Mutations in a minibinder against a gamma-butyrobetaine hydroxylase-like domain

The target was the gamma-butyrobetaine hydroxylase-like N-terminal domain-containing protein from a Planctomycetaceae bacterium.

Target sequence: MPVDVPSRIRFLTEDSLLCLDWSDGQSLQIPFRALRQLCPCASCVSETTGQRVLDPDSVPTDIHPTNVSHTGSYALKIIWSDGHDTGLFTWEYLNEIGKAIEQLENDDAD

Starting binder: QFTKKSLIEILKAAYKKGPNETLLSHIMYEKDGIYYLILYYYVYEYDKKGNKRYYLMIYRYTLDKGDITIDIKKIPLN

The predicted pose of the binder on its target:
Amino acid sequence: MPVDVPSRIRFLTEDSLLCLDWSDGQSLQIPFRALRQLCPCASCVSETTGQRVLDPDSVPTDIHPTNVSHTGSYALKIIWSDGHDTGLFTWEYLNEIGKAIEQLENDDAD
Amino acid sequence: QFTKKSLIEILKAAYKKGPNETLLSHIMYEKDGIYYLILYYYVYEYDKKGNKRYYLMIYRYTLDKGDITIDIKKIPLN
Repeated sequence: MPVDVPSRIRFLTEDSLLCLDWSDGQSLQIPFRALRQLCPCASCVSETTGQRVLDPDSVPTDIHPTNVSHTGSYALKIIWSDGHDTGLFTWEYLNEIGKAIEQLENDDAD
Repeated sequence: QFTKKSLIEILKAAYKKGPNETLLSHIMYEKDGIYYLILYYYVYEYDKKGNKRYYLMIYRYTLDKGDITIDIKKIPLN
């Protein structure tokens, strides 16, 4: 199921949050560190096993984007403060991450 | 922190073509300490039936006090 392009994307540096709004009213927030820990590139996820090879504790607590851009009409490219520059995040993957975080926060409220 | 250089790099990257997109125009300006980069693309995608669908894609990057916002419009043309 394809997820449409967001209508607004905000990189909030002081809050360390990526905020995504879709035209249907959906809004999701992803902490920068969580986003970096979930980078989908071949250096972070094994192409052979599909398992995450990136050690999440190796990601600095103050990790942040140093640059960003859209890539085609389907993805966001992020260049990170640790020098990592191979991350392409599709709108579908960003939606998936944001929903998963929202679900975890709801579960913790129980 | 994002800076004015961030927008220049975004503009440079916009000239790297994708196979299904064409950069039509850009506007870059500053007003009251806020920097803007607006990119206009002609884009096509294939729908589930294999038909080409054409869009005007408008990306407005706004840099304000170190934060970037991207406002995106996808306007069908056919």

All structures and binding changes were computed from models of the interface, not measured.

1. E21Q changed a glutamate in the binder's first strand that only grazed target G72 and S73. At first pass, it seemed neutral for predicted binding. The glutamine rested against target G72, and binder N20 gained a hydrogen bond to target S73, but binder K74 lost its packing with target V5. These shifts may have cancelled, and the starting design remained the running best.

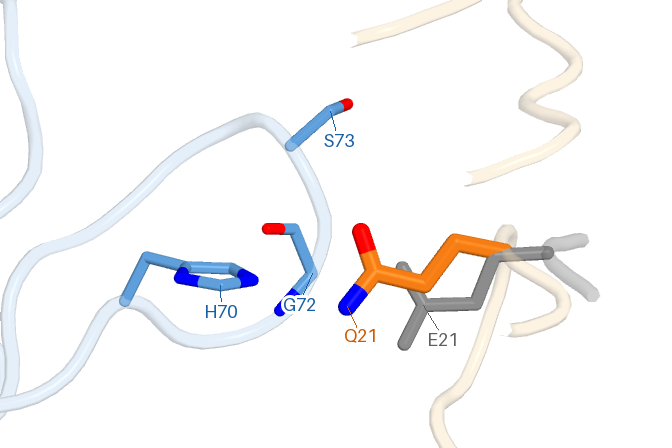
E21Q, with the old side chain in gray, the new one in orange, and target H70, G72 and S73 in blue. The close-ups each come from a single predicted structure, whose polar contacts are dashed; a bond that most other predictions lack is treated as absent in the text.

2. D67N/I70L altered the fourth strand, where D67 touched target L12 and hydrogen-bonded to T13, while I70 met target I9 through both backbone and side chain. For predicted binding, the pair was neutral and was not kept. Both replacements preserved those contacts, suggesting that an amide could serve target T13 about as well as a carboxylate.

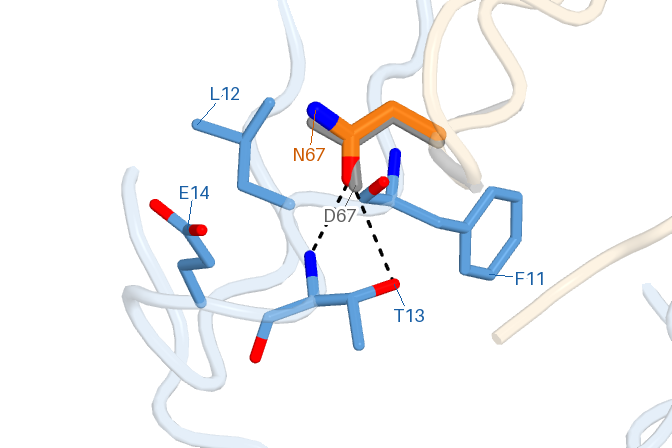
D67N beside target F11, L12, T13 and E14.

3. F2I replaced a loop phenylalanine that lay across target F11 and P65 through V68. Against the running best, the computed outcome was a wash. Isoleucine reached only target T66 and V68, but binder I68 now packed against target F11, perhaps compensating for the missing ring.

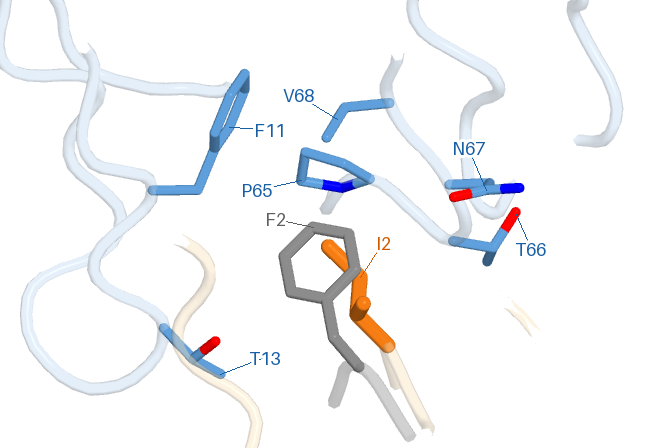
F2I among target F11, T13 and P65 through V68.

4. E9R reversed the charge of a first-helix residue that brushed target N67. With it present, the binder's hold was expected to stay about the same. Arginine made equally little contact, so charge probably mattered little at this peripheral position.

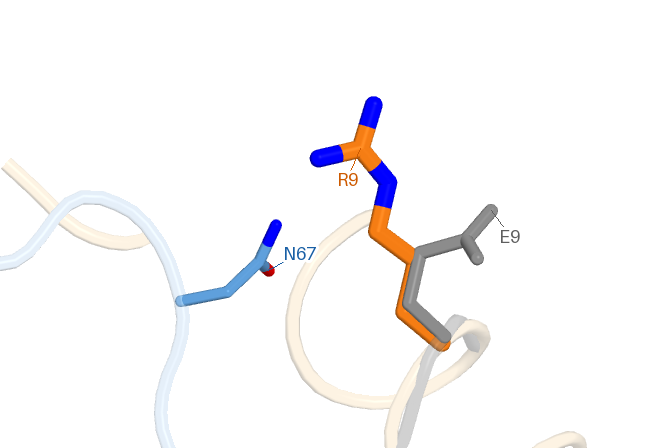
E9R near target N67.

5. S6A/I72M changed a helix serine that skimmed target T66 and N67, and a fourth-strand isoleucine that packed against target V5 and I9 and paired with the S7 backbone. Modelled association was disfavored relative to the running best. Methionine additionally reached target P6 and W91, but binder I70 lost its packing with target I9, and binder K74 its salt bridge to target D4. The longer side chain may have unsettled its neighbors, although its effect could not be separated from that of S6A.

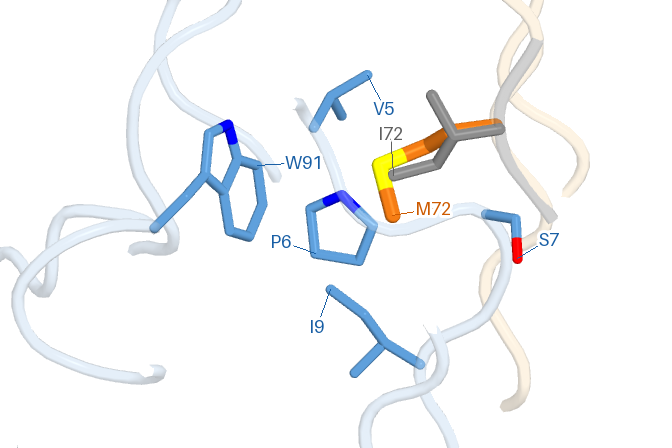
I72M with target V5, P6, S7, I9 and W91.

6. Y59Q replaced a third-strand tyrosine that leaned on target H70 and hydrogen-bonded to the G72 backbone. The mutation appeared to leave predicted binding about level and was not retained. Glutamine formed its own hydrogen bond to target H70, possibly offsetting the loss of the ring and of binder Y61's bond to that histidine's backbone.

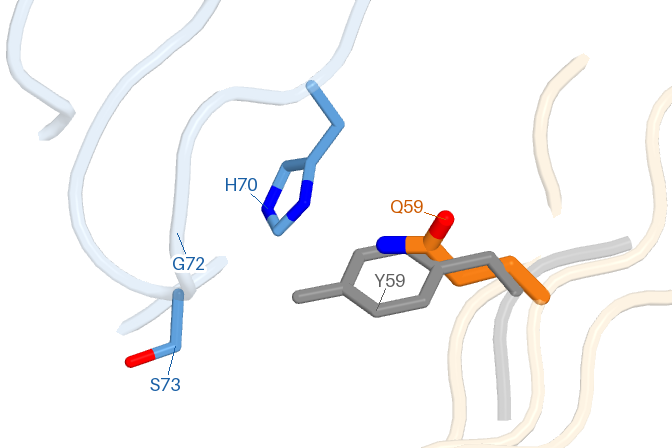
Y59Q beside target H70, G72 and S73.

7. T22E changed a first-strand threonine that had no lasting contact with the target. For binding, it was predicted to be beneficial, and the design became the running best. Glutamate made no lasting contact either, so the contacts did not explain the gain.

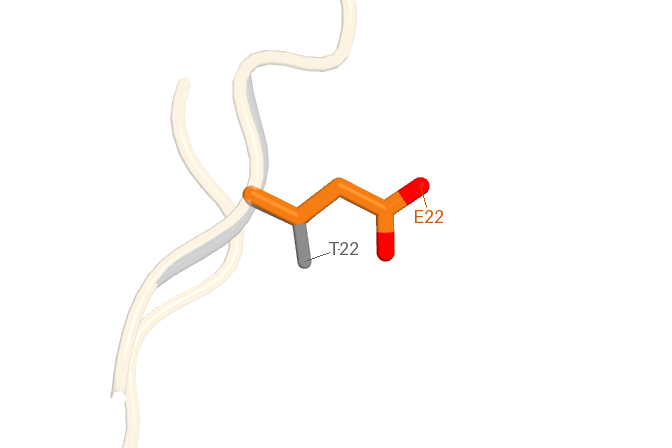
T22E, with no target residue near enough to be drawn.

8. I72N put a polar amide in place of the isoleucine that lay against target V5 and paired with S7. Compared with the running best, the computed outcome was a large loss. Asparagine kept both contacts and added a hydrogen bond to the target P6 backbone, while binder I10 and Y61 lost their packing with target S69, and binder K74 with target V5. The new bond probably could not repay the cost of stripping water from an amide on a hydrophobic patch.

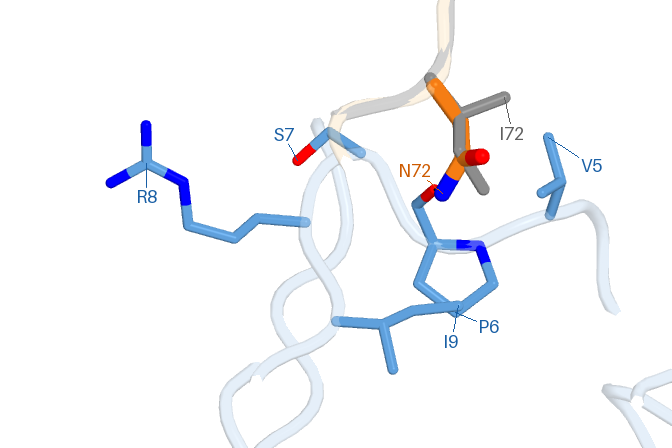
I72N along target V5 through I9.

9. S6N lengthened the helix serine that had scarcely reached target T66 and N67. With this mutation present, the binder's hold was predicted to tighten, and it was carried forward. Asparagine hydrogen-bonded to the target T66 backbone and to N67. Its extra reach likely turned a glancing approach into useful polar contacts.

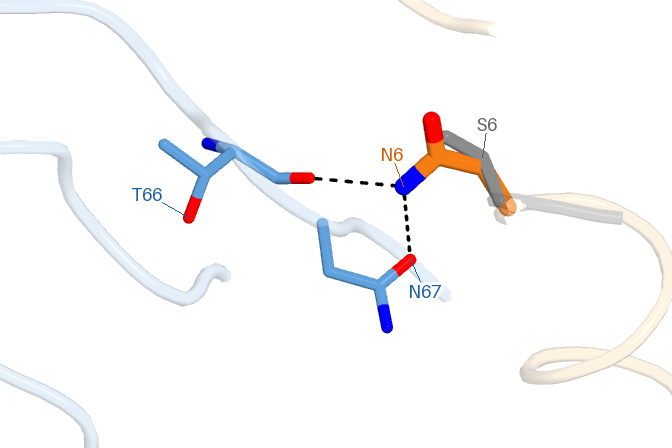
S6N next to target T66 and N67.

10. G18P/R60E changed a loop glycine without persistent target contact and a third-strand arginine close to the likewise positive target R8. For the binder carrying both, modelled association was favored over the running best, and both were kept. Proline settled against target G72, binder E21 gained a hydrogen bond to the target S73 backbone, and binder E60 found no regular partner on the target. Added packing, a stiffer loop or relief of repulsion could each have helped, since neither mutation was tried alone.

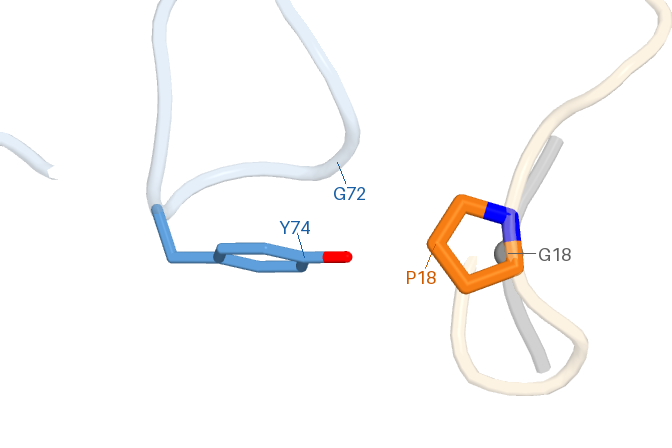
G18P near target G72 and Y74.

11. Y59H put a smaller ring in place of the tyrosine spanning target H70 and G72. It seemed to hurt predicted binding severely. Histidine still touched target H70 but lacked the bond to G72. Binder Y61 lost both its packing with target H70 and its bond to that residue's backbone, and binder P18 lost its contact with target G72. Because glutamine had been tolerated here, disturbance of these neighbors was a likelier cause than removal of tyrosine itself.

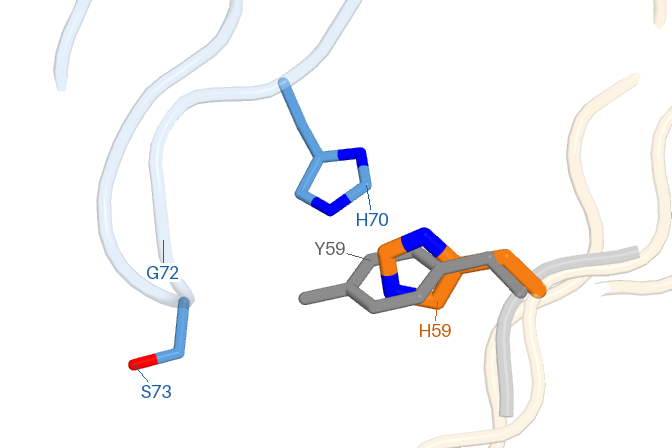
Y59H with target H70, G72 and S73.

12. Y41Q/I72A changed a second-strand tyrosine that packed against and hydrogen-bonded to target H70, together with the isoleucine resting on target V5. For binding, the pair was computed to be detrimental. Glutamine kept a hydrogen bond to target H70 and alanine kept the backbone pairing with target S7, but both positions lost their packing. Reduced burial was a plausible cause, with each mutation's share unresolved.

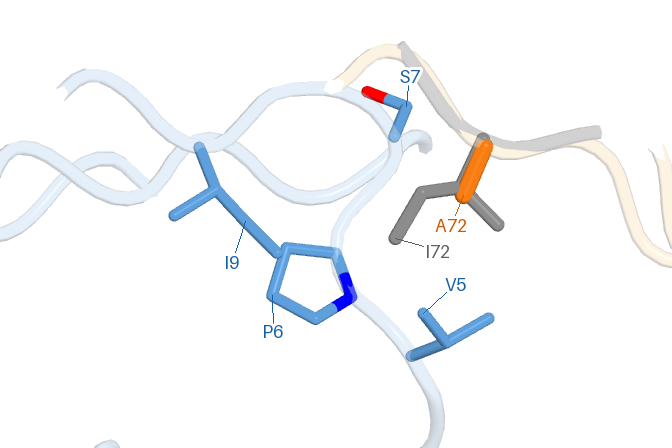
I72A beside target V5, P6, S7 and I9.

13. T69M replaced a fourth-strand threonine lying against target R8 and R10. With the running best as reference, the predicted outcome was a wash. Methionine touched the same arginines, and its added length apparently bought nothing.

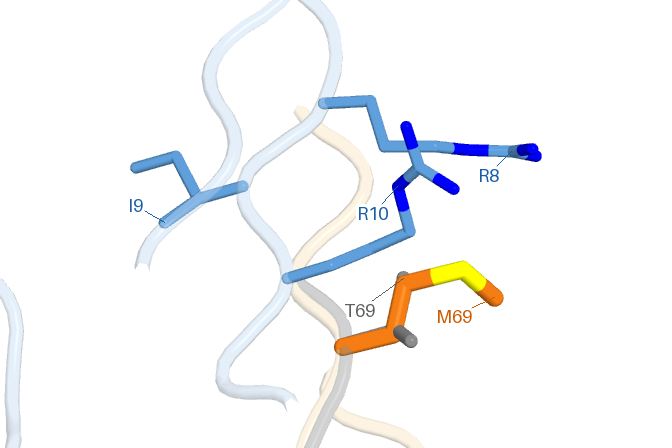
T69M with target R8, I9 and R10.

14. I68V shortened a fourth-strand residue that paired with the target F11 backbone and packed against target F11 and V68. With valine in place, the binder's grip was expected to hold steady. Contact with target V68 disappeared while both interactions with target F11 survived, suggesting that the extra carbon was dispensable.

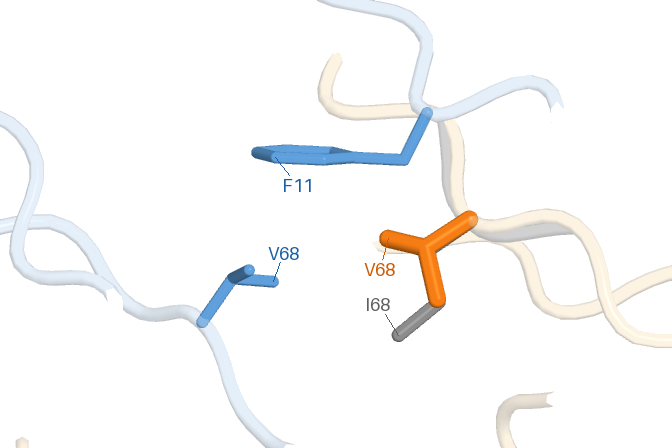
I68V near target F11 and V68.

15. Y59E introduced a negative charge where tyrosine had engaged target H70 and G72. Predicted association was strongly disfavored relative to the running best. Glutamate touched and hydrogen-bonded to target H70, but binder Y61 lost its packing and hydrogen bonds with that histidine. Since the similarly sized glutamine had been neutral, the carboxylate may have engaged the histidine at the expense of binder Y61.

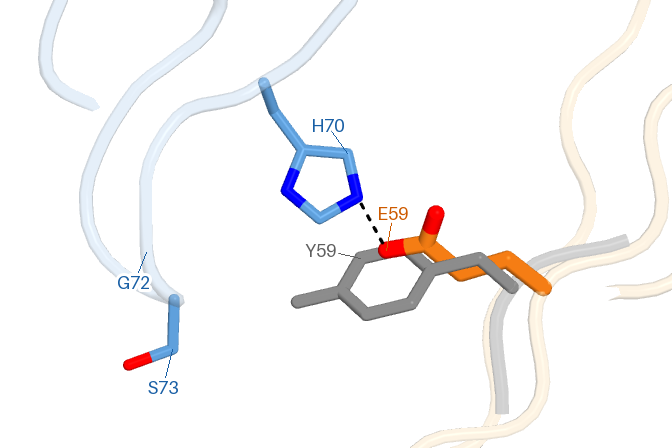
Y59E beside target H70, G72 and S73.

16. T69Y placed an aromatic ring where threonine met target R8 and R10. It appeared neutral for computed binding and was not adopted. Tyrosine kept both contacts and extended to target L12, but the wider coverage seemingly added little.

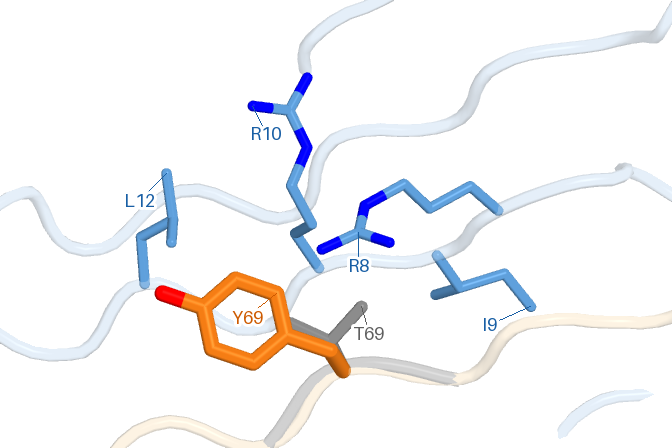
T69Y with target R8, I9, R10 and L12.

The best design overall carried S6N/G18P/T22E/R60E. It was predicted to bind far better than the starting design, and its interface was modelled with confidence.

Final binder: QFTKKNLIEILKAAYKKPPNEELLSHIMYEKDGIYYLILYYYVYEYDKKGNKRYYLMIYEYTLDKGDITIDIKKIPLN

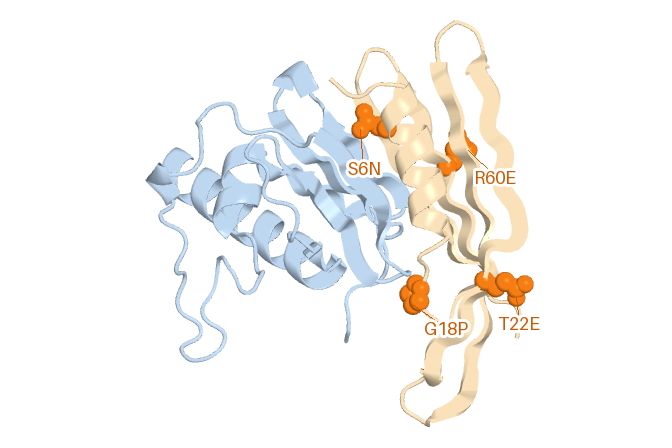
The final complex, with the target in pale blue, the binder in pale orange, and side chains that differ from the start as orange spheres.

The predictions favored a binder strand whose positions 68, 70 and 72 paired with the backbone of target F11, I9 and S7 and carried branched hydrophobic side chains. Isoleucine was preferred at 72: asparagine was very costly, and methionine and alanine each appeared in poorer double mutants. Binder D71 and K74 formed salt bridges to target R8 and D4, though neither was mutated, while positions 2, 9, 21 and 67 through 70 tolerated the replacements tried.

Around target H70, the predictions favored keeping binder Y41, Y59 and Y61, and avoiding histidine or glutamate at 59, both of which cost Y61 its packing. At the margins, they favored asparagine at 6 to hydrogen-bond with target T66 and N67, glutamate at 22 for no evident structural reason, and proline at 18 against target G72 combined with glutamate at 60 in place of a positive charge near target R8.